Designing a minibinder for an MmcQ/YjbR family protein

How can a small protein grip a surface that is both greasy and charged? The target, an MmcQ/YjbR family DNA-binding protein from Alistipes, presents aromatic rings among lysines and arginines. Burying rings is generally favorable, but burying a charge strips away its water, a cost that a well-placed polar partner has to repay.

Target sequence: MGNDWTKDFGFAREEIFRSEETLRTIRHIRASWGGEPEFLWEKFPDYAVFRRQDNAKWYAVILTVQAGKLGLADEGRTEILDIRADAETMARSLDFEHYFPGYHMNKRTWLTVRLDGSVPFGEIAPLIARSYELAGKK

Starting binder, 79 residues: MFEDYDLKNVTAEQAREEAEKLGIDDDDDDDIESFVFIQLDPVSPFMDWDYVDKKLSKMTNEEKLEYLAEQVREIAKEQ

A model of the two together, with the target as the first chain:
Amino acid sequence: MGNDWTKDFGFAREEIFRSEETLRTIRHIRASWGGEPEFLWEKFPDYAVFRRQDNAKWYAVILTVQAGKLGLADEGRTEILDIRADAETMARSLDFEHYFPGYHMNKRTWLTVRLDGSVPFGEIAPLIARSYELAGKK
Amino acid sequence: MFEDYDLKNVTAEQAREEAEKLGIDDDDDDDIESFVFIQLDPVSPFMDWDYVDKKLSKMTNEEKLEYLAEQVREIAKEQ
């Protein structure tokens, strides 16, 4: 079995997230800001929170959701990224296919992005950087 | 999620304290609304979130925290 002893502590591991883009996103955040995912609730092990180290403000959340909760016709679950976004970015990005108002977040100031590979990572990375900056103004 | 609180008697002030622990306590109204959603979704799977979003958008931060505290108390009574 090769079990990692850390499974017993209830925190999400890379095995909880299946999407290549999710793993790429986590590695990108780690490389960019030293951010590690925080799993704040044992009961909800797929809520991965990323906070700035200098002020503890949230700038990214990664979670898995039923696609129907986003209004999608797809069946099953999809992995998503929640990030802060300014009004211009919200207005420009929302398409209700790849970009949605923040899931479980303020719908006016958070943006949800699917991590299913359909959005080029070159679009995702700058959005995360902007969210990190916006969290600094808090 | 209020893990160290008496859930049947949680108050708006305790809700504010919990938000502060999580780093969601600045004067930006948008962060408190997100805090309400984050705290309620795991414990209230049947809540009409479109209705709740519209309701919260008309509230001050203090009203949002009272709303959260009230919902947590109501959910705890059903446990």

All structures here, and every rise or fall in binding, are computed predictions that no experiment has checked. Each mutant is built on and compared with the baseline, the best design so far. Residues belong to the binder unless labelled as the target's.

Mutant 1. The replacements are S34G in helix 2 and D53S in helix 3. The starting design has no reliable placement on the target, so neither old residue has known contacts. Computed binding goes down, and the start remains the baseline. The mutant cannot be placed either, leaving no contacts to explain the result.

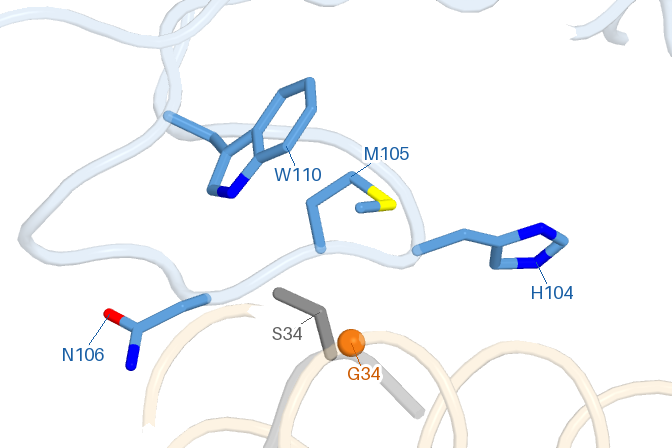
S34G near target H104, M105, N106 and W110, with the old side chain gray, the new one orange and target residues blue. Only one of the repeated predictions is pictured each time, with dashes for its possible hydrogen bonds; the text follows the consensus of the predictions, so the two can differ.

Mutant 2. D31E and Q39E both change helix 2, again at positions without known contacts. Computed binding goes up, and this mutant becomes the baseline. A defined complex now appears: E31 lies against target W58 and hydrogen-bonds to its backbone, while E39 hydrogen-bonds to target W41. Extra reach at 31 or a charged acceptor at 39 may help, but their effects cannot be separated.

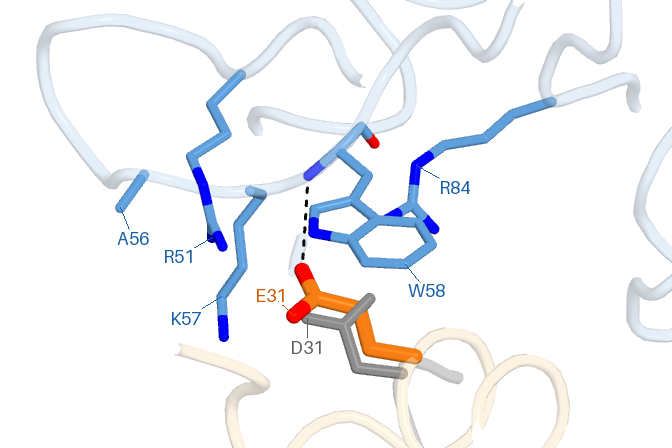
D31E near target K57, W58 and R84, with the old binder laid onto the new pose.

Mutant 3. D30R reverses a charge in helix 2. D30 forms salt bridges with target R84 and K138, hydrogen-bonds to target N106, T109 and W110, and rests against that tryptophan. Computed binding falls sharply, so D30 stays. The mutant has no dependable placement, probably because a long cation cannot substitute for a small acid among positive charges and hydrogen-bond donors.

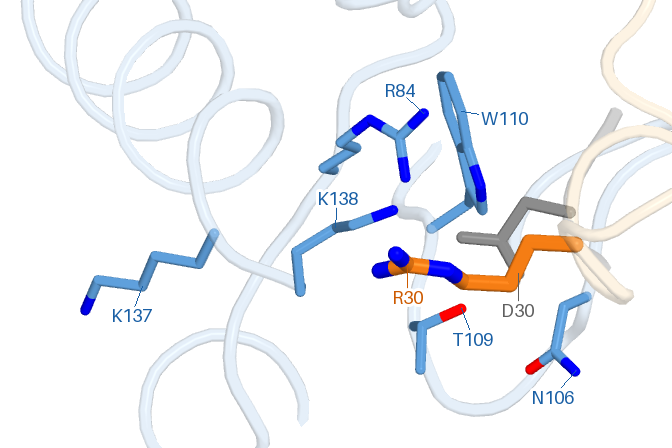
D30R among target R84, N106, T109, W110 and K138.

Mutant 4. I24F, S34I and P42Y come together. Loop residue I24 touches target W41, and P42 in helix 2 touches target F44. S34 sits against target W58 and M105, hydrogen-bonding to target Y47 and the backbone of target H104. Computed binding goes down, and the baseline holds. No clear complex emerges; all three side chains grow, so crowding is plausible.

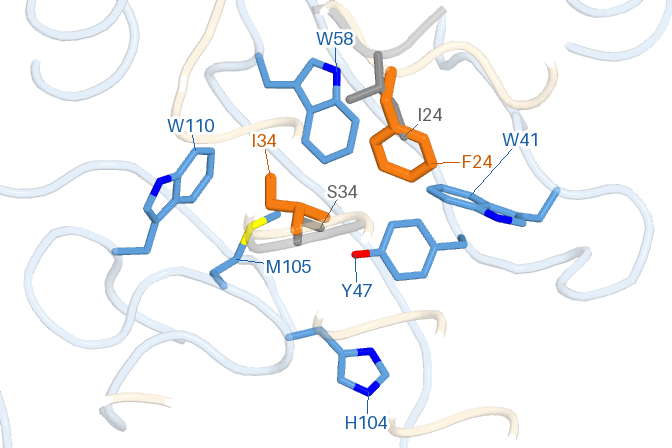
S34I and I24F near target W41, Y47, W58 and H104, with the mutant laid onto the earlier design's pose.

Mutant 5. This mutant combines D25W, S34L and S57W. Loop residue D25 pairs with target K57, S34 makes the contacts just described, and S57 in helix 3 touches target R108. The result is lower computed binding, and nothing is kept. With the placement uncertain, a lost salt bridge, lost hydrogen bonds and added bulk all remain possible causes.

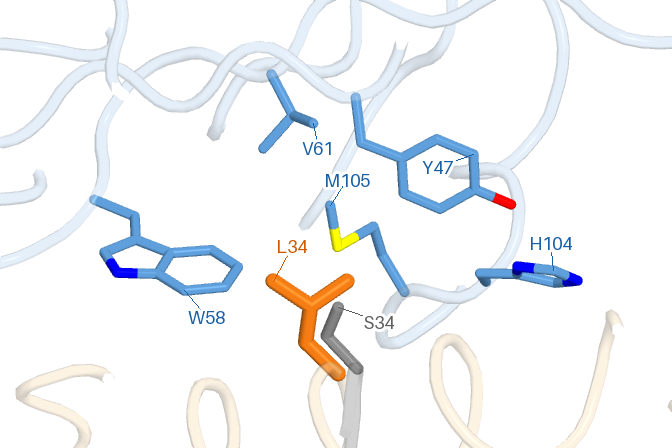
S34L beside target Y47, W58, H104 and M105.

Mutant 6. Here S34L accompanies E33S. Next to the hydrogen-bonding S34, E33 touches target N106 and forms a salt bridge with target R108. Computed binding drops, leaving the baseline unchanged. The complex is poorly defined. Every mutant lacking S34 has lost ground, though each so far carries other replacements too.

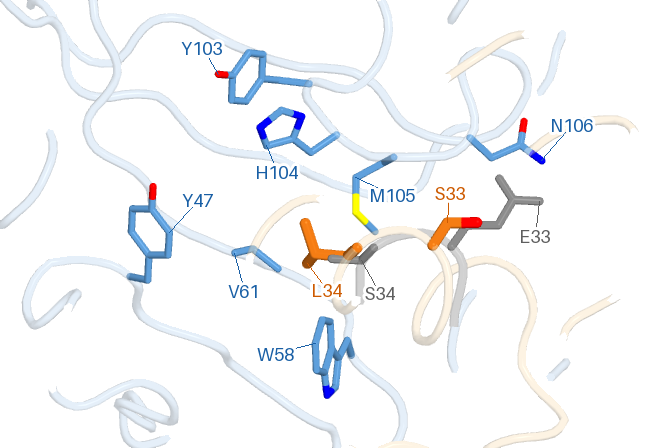
S34L and E33S near target Y47, W58, H104, M105 and N106.

Mutant 7. L22V shortens a helix 1 side chain that lies against target L40 and W41. Computed binding is essentially unchanged, and the baseline keeps L22. Valine reaches both partners, which may be why it is tolerated, although the backbone of P45 loses its hydrogen bond to target K69.

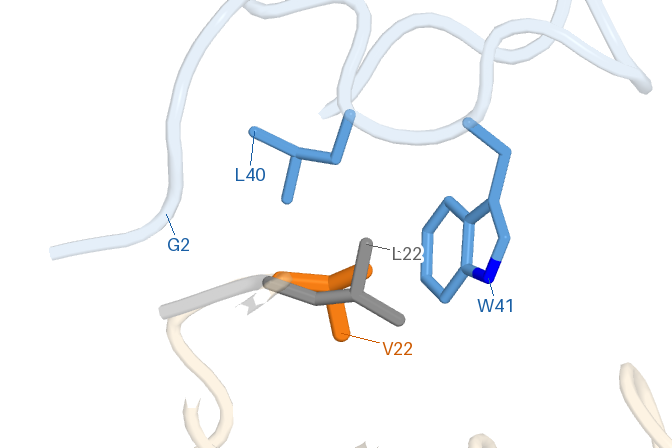
L22V beside target L40 and W41.

Mutant 8. E33M removes the acid that touches target N106 and pairs with target R108. Computed binding rises, and M33 joins the baseline. Methionine still touches target N106, but the salt bridge is gone, as are those from D28 to target K57 and D30 to target K138, and a backbone hydrogen bond from D53 to target R108. These contacts do not explain the gain; perhaps methionine costs less to withdraw from water.

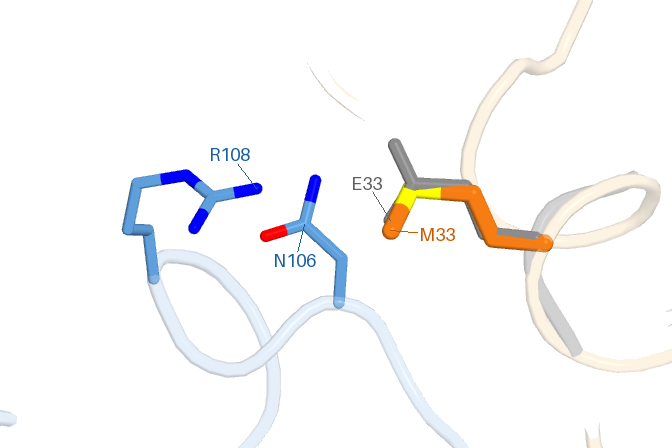
E33M beside target N106 and R108.

Mutant 9. F35W, I38L and E39F all alter helix 2. F35 grazes target W41, I38 nestles against target W41, Y47 and H104, and E39 hydrogen-bonds to target W41. Computed binding goes down, and none is retained. The binder has no convincing placement, possibly because the fit around that tryptophan is disturbed from several sides.

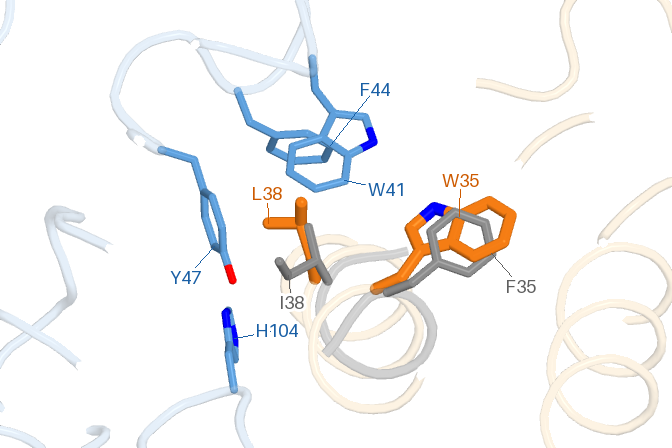
I38L and F35W near target W41, F44, Y47 and H104.

Mutant 10. L68G removes a helix 4 side chain that makes no lasting contact with the target. A large fall in computed binding follows, so L68 stays. The complex is no longer well defined. Glycine favors helices poorly and leaves a gap where leucine was, so the damage may be to the binder's own fold.

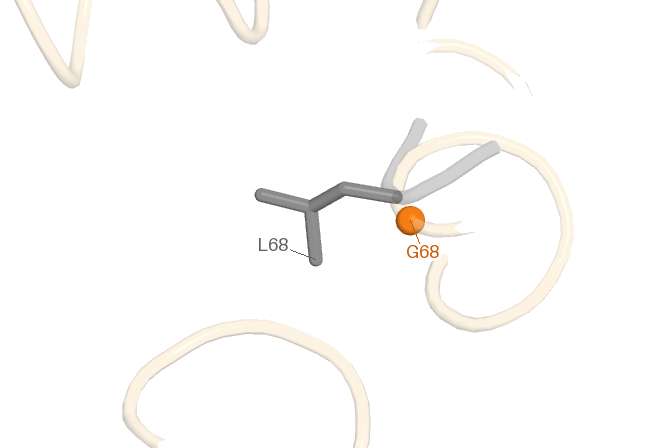
L68G, with no target residue close enough to be drawn.

Mutant 11. F35S puts a small polar group in place of a ring that only brushes target W41. Computed binding declines, and F35 remains. No reliable placement survives. So light a contact hardly explains this, and the ring may instead support packing within the binder.

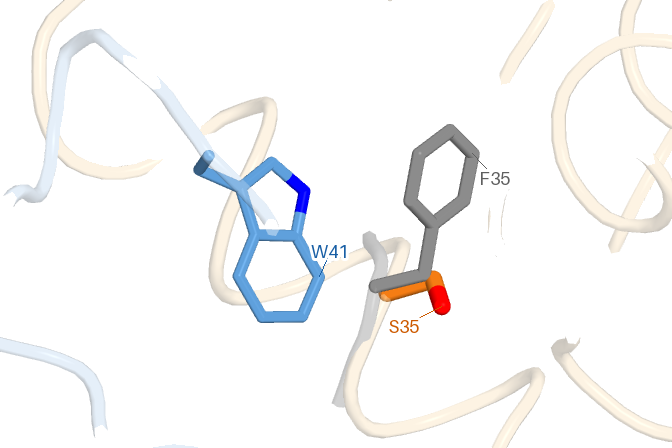
F35S beside target W41.

Mutant 12. E3K is paired with D53E. Loop residue E3 forms a salt bridge with target K43; D53 touches target K107, hydrogen-bonds to its backbone and pairs with target R108. Computed binding goes down, and the baseline stands. K3 finds no lasting partner, while E53 keeps its contacts with target K107 but loses the salt bridge. S34 trades its hydrogen bond from target H104 to target Y47, and I24 and I38 lose some packing. Either lost charge pair could contribute.

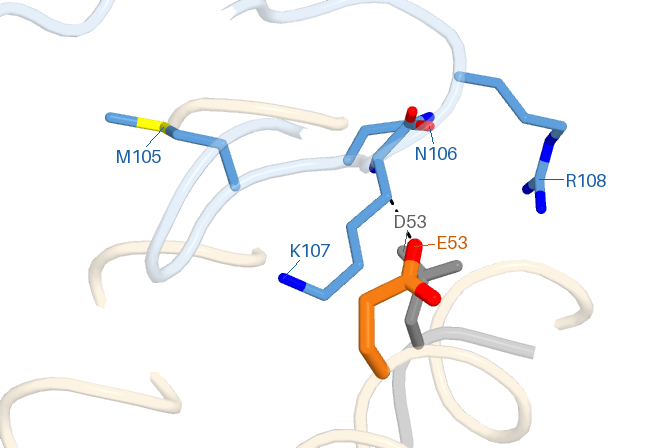
D53E near target N106, K107 and R108.

Mutant 13. L22E and I38A change two hydrophobic residues. L22 touches target L40 and W41, with its backbone hydrogen-bonded to target R51, and I38 contacts target W41, Y47 and H104. Computed binding goes down steeply, and both replacements are dropped. The mutant cannot be placed with confidence. A charge against a greasy patch and a cavity among rings are both plausible penalties.

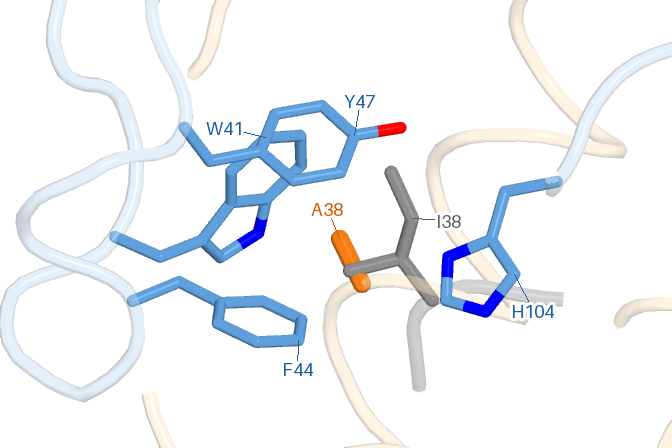
I38A among target W41, F44, Y47 and H104.

Mutant 14. S34I now appears alone. In this baseline, S34 touches target W58 and M105 and hydrogen-bonds to the backbone of target H104. Computed binding falls, so serine stays. Isoleucine contacts target W58, M105 and W110, but the hydrogen bond is gone and I38 loses touch with target H104. A small hydroxyl apparently suits this spot, consistent with the earlier glycine and leucine mutants.

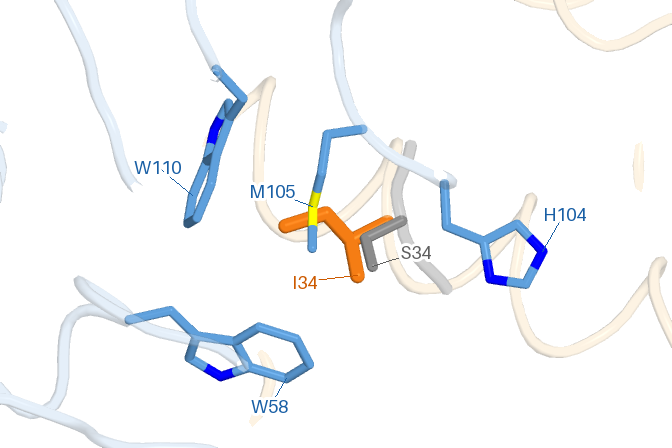
S34I among target W58, H104, M105 and W110.

Mutant 15. D53N neutralizes the acid that contacts target K107 and pairs with target R108. Computed binding holds about level, and the baseline retains D53. Asparagine preserves the packing and hydrogen bond with target K107 but lacks the salt bridge, and M1 leaves target W41. That bridge thus seems dispensable, which points to E3K or the extra length of E53 in mutant 12.

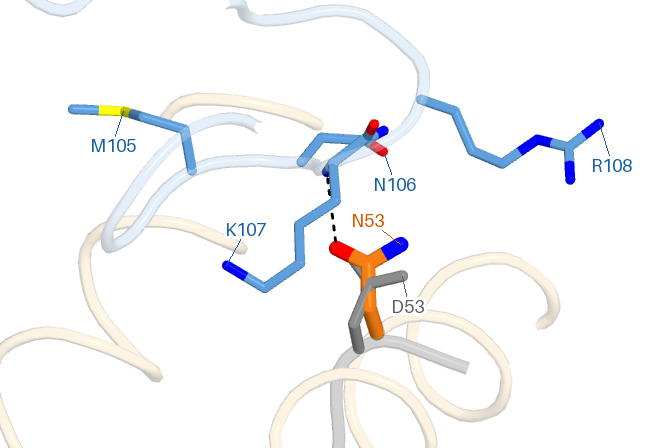
D53N near target N106, K107 and R108.

Mutant 16. E31D and D41T both lie in helix 2. E31 rests on target W58 and hydrogen-bonds to its backbone, while D41 touches target H104. There is a large drop in computed binding, and neither is kept. The placement becomes uncertain, as it is in the earlier designs with D31. Aspartate may be too short there, though threonine at 41 could also be responsible.

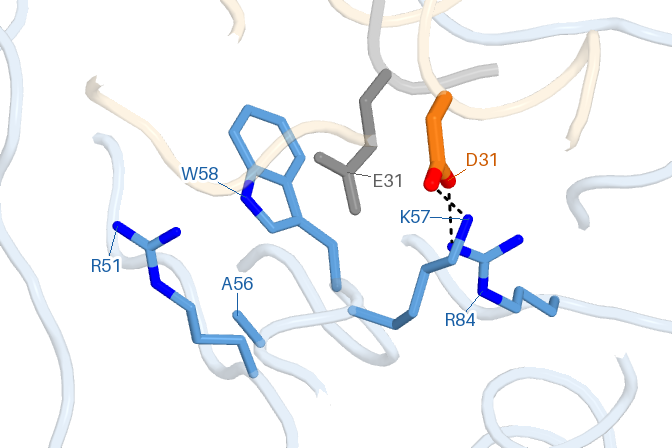
E31D near target K57, W58 and R84.

Mutant 17. D41N turns the acid touching target H104 into an amide of similar size. Computed binding goes down, so D41 remains. N41 contacts target F44 as well as H104, and S34 gains a hydrogen bond to target Y47. Added contacts do not account for the loss; the negative charge may matter near this basic surface.

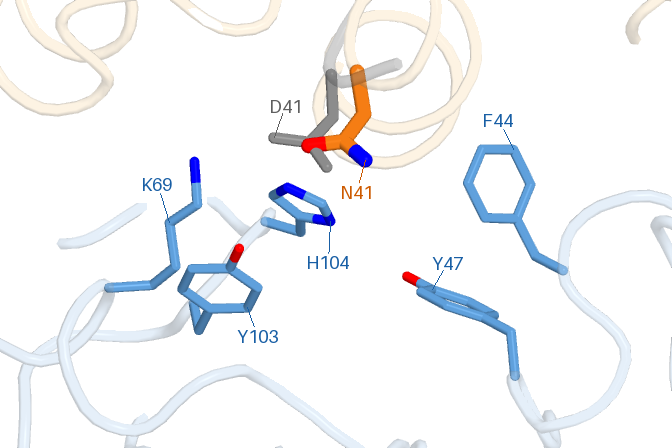
D41N near target F44, Y47, K69 and H104.

Mutant 18. P42I replaces the helix 2 proline that lies against target F44. Computed binding goes up greatly, and I42 enters the baseline. Isoleucine contacts target K43 and F44, and D41 now reaches target F44 too, while S34 loses contact with target M105. A larger hydrophobic side chain probably covers the ring better, and restoring a backbone NH may steady the helix. The tyrosine in mutant 4 came with other replacements, so it sets no clear size limit.

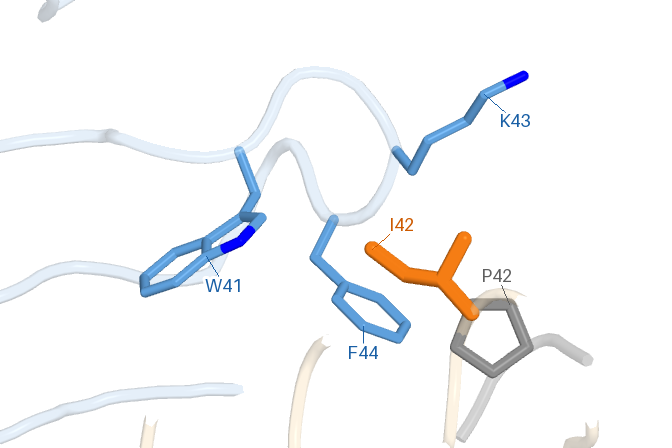
P42I beside target W41, K43 and F44.

Mutant 19. F37L, W49F and K64R alter helices 2, 3 and 4, respectively. F37 lies against target H104 and M105, W49 skims target K69 and K107, and K64 has no persistent target contact. Computed binding rises, and all three are carried forward. L37 keeps both partners, while F49 and R64 make no lasting contact. The contacts offer no clear reason, and no single replacement can take the credit.

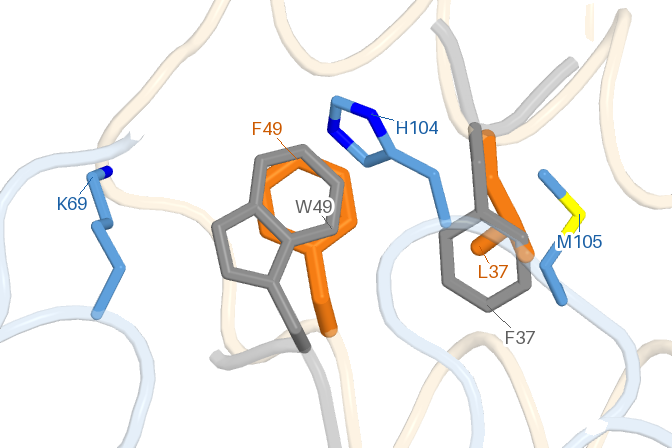
F37L and W49F near target K69, H104 and M105.

The best design is mutant 19, carrying D31E, E33M, F37L, Q39E, P42I, W49F and K64R. Its computed binding is far above that of the start, and its interface is predicted with confidence.

Final sequence: MFEDYDLKNVTAEQAREEAEKLGIDDDDDDEIMSFVLIELDIVSPFMDFDYVDKKLSKMTNEERLEYLAEQVREIAKEQ

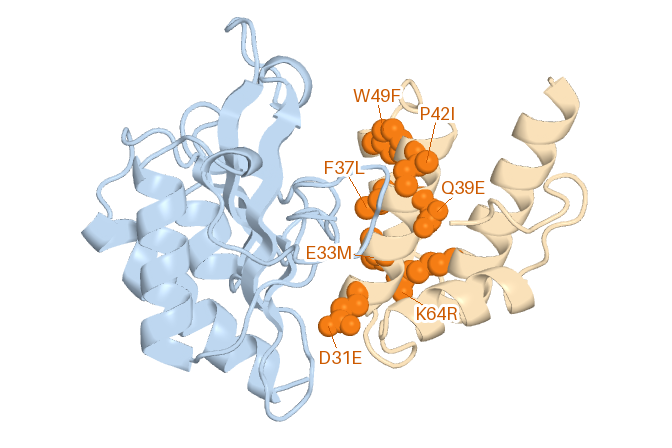
The whole final complex, with the target pale blue, the binder pale orange and side chains that differ from the start as orange spheres.

What does this target want from a binder? The predictions favor an interface carried by helix 2, with acids facing basic groups and aliphatic side chains covering rings. D30 and E31 both pair with target R84 in the final model. D30 also hydrogen-bonds to target N106, T109 and W110, and E31 to the backbone of target W58. Further along, the favored pattern is a small hydroxyl at 34 for the backbone of target H104, an acceptor at 39 for target W41, and aspartate over asparagine at 41.

The hydrophobic contacts center on target W41 and F44, covered by I38 and I42, with L22 and I24 also meeting the tryptophan. Isoleucine at 42 gives the largest predicted gain from a single replacement. Methionine is preferred to glutamate at 33, and leucine is accommodated at 37 against target H104 and M105.

The predictions argue against a positive charge at 30, a bulky side chain at 34, and giving up the hydrophobic packing at 22 and 38 together. They also disfavor stripping down F35 or L68, which may support the fold. Salt bridges to target R108 appear optional, so each charge pair is best judged in its own surroundings.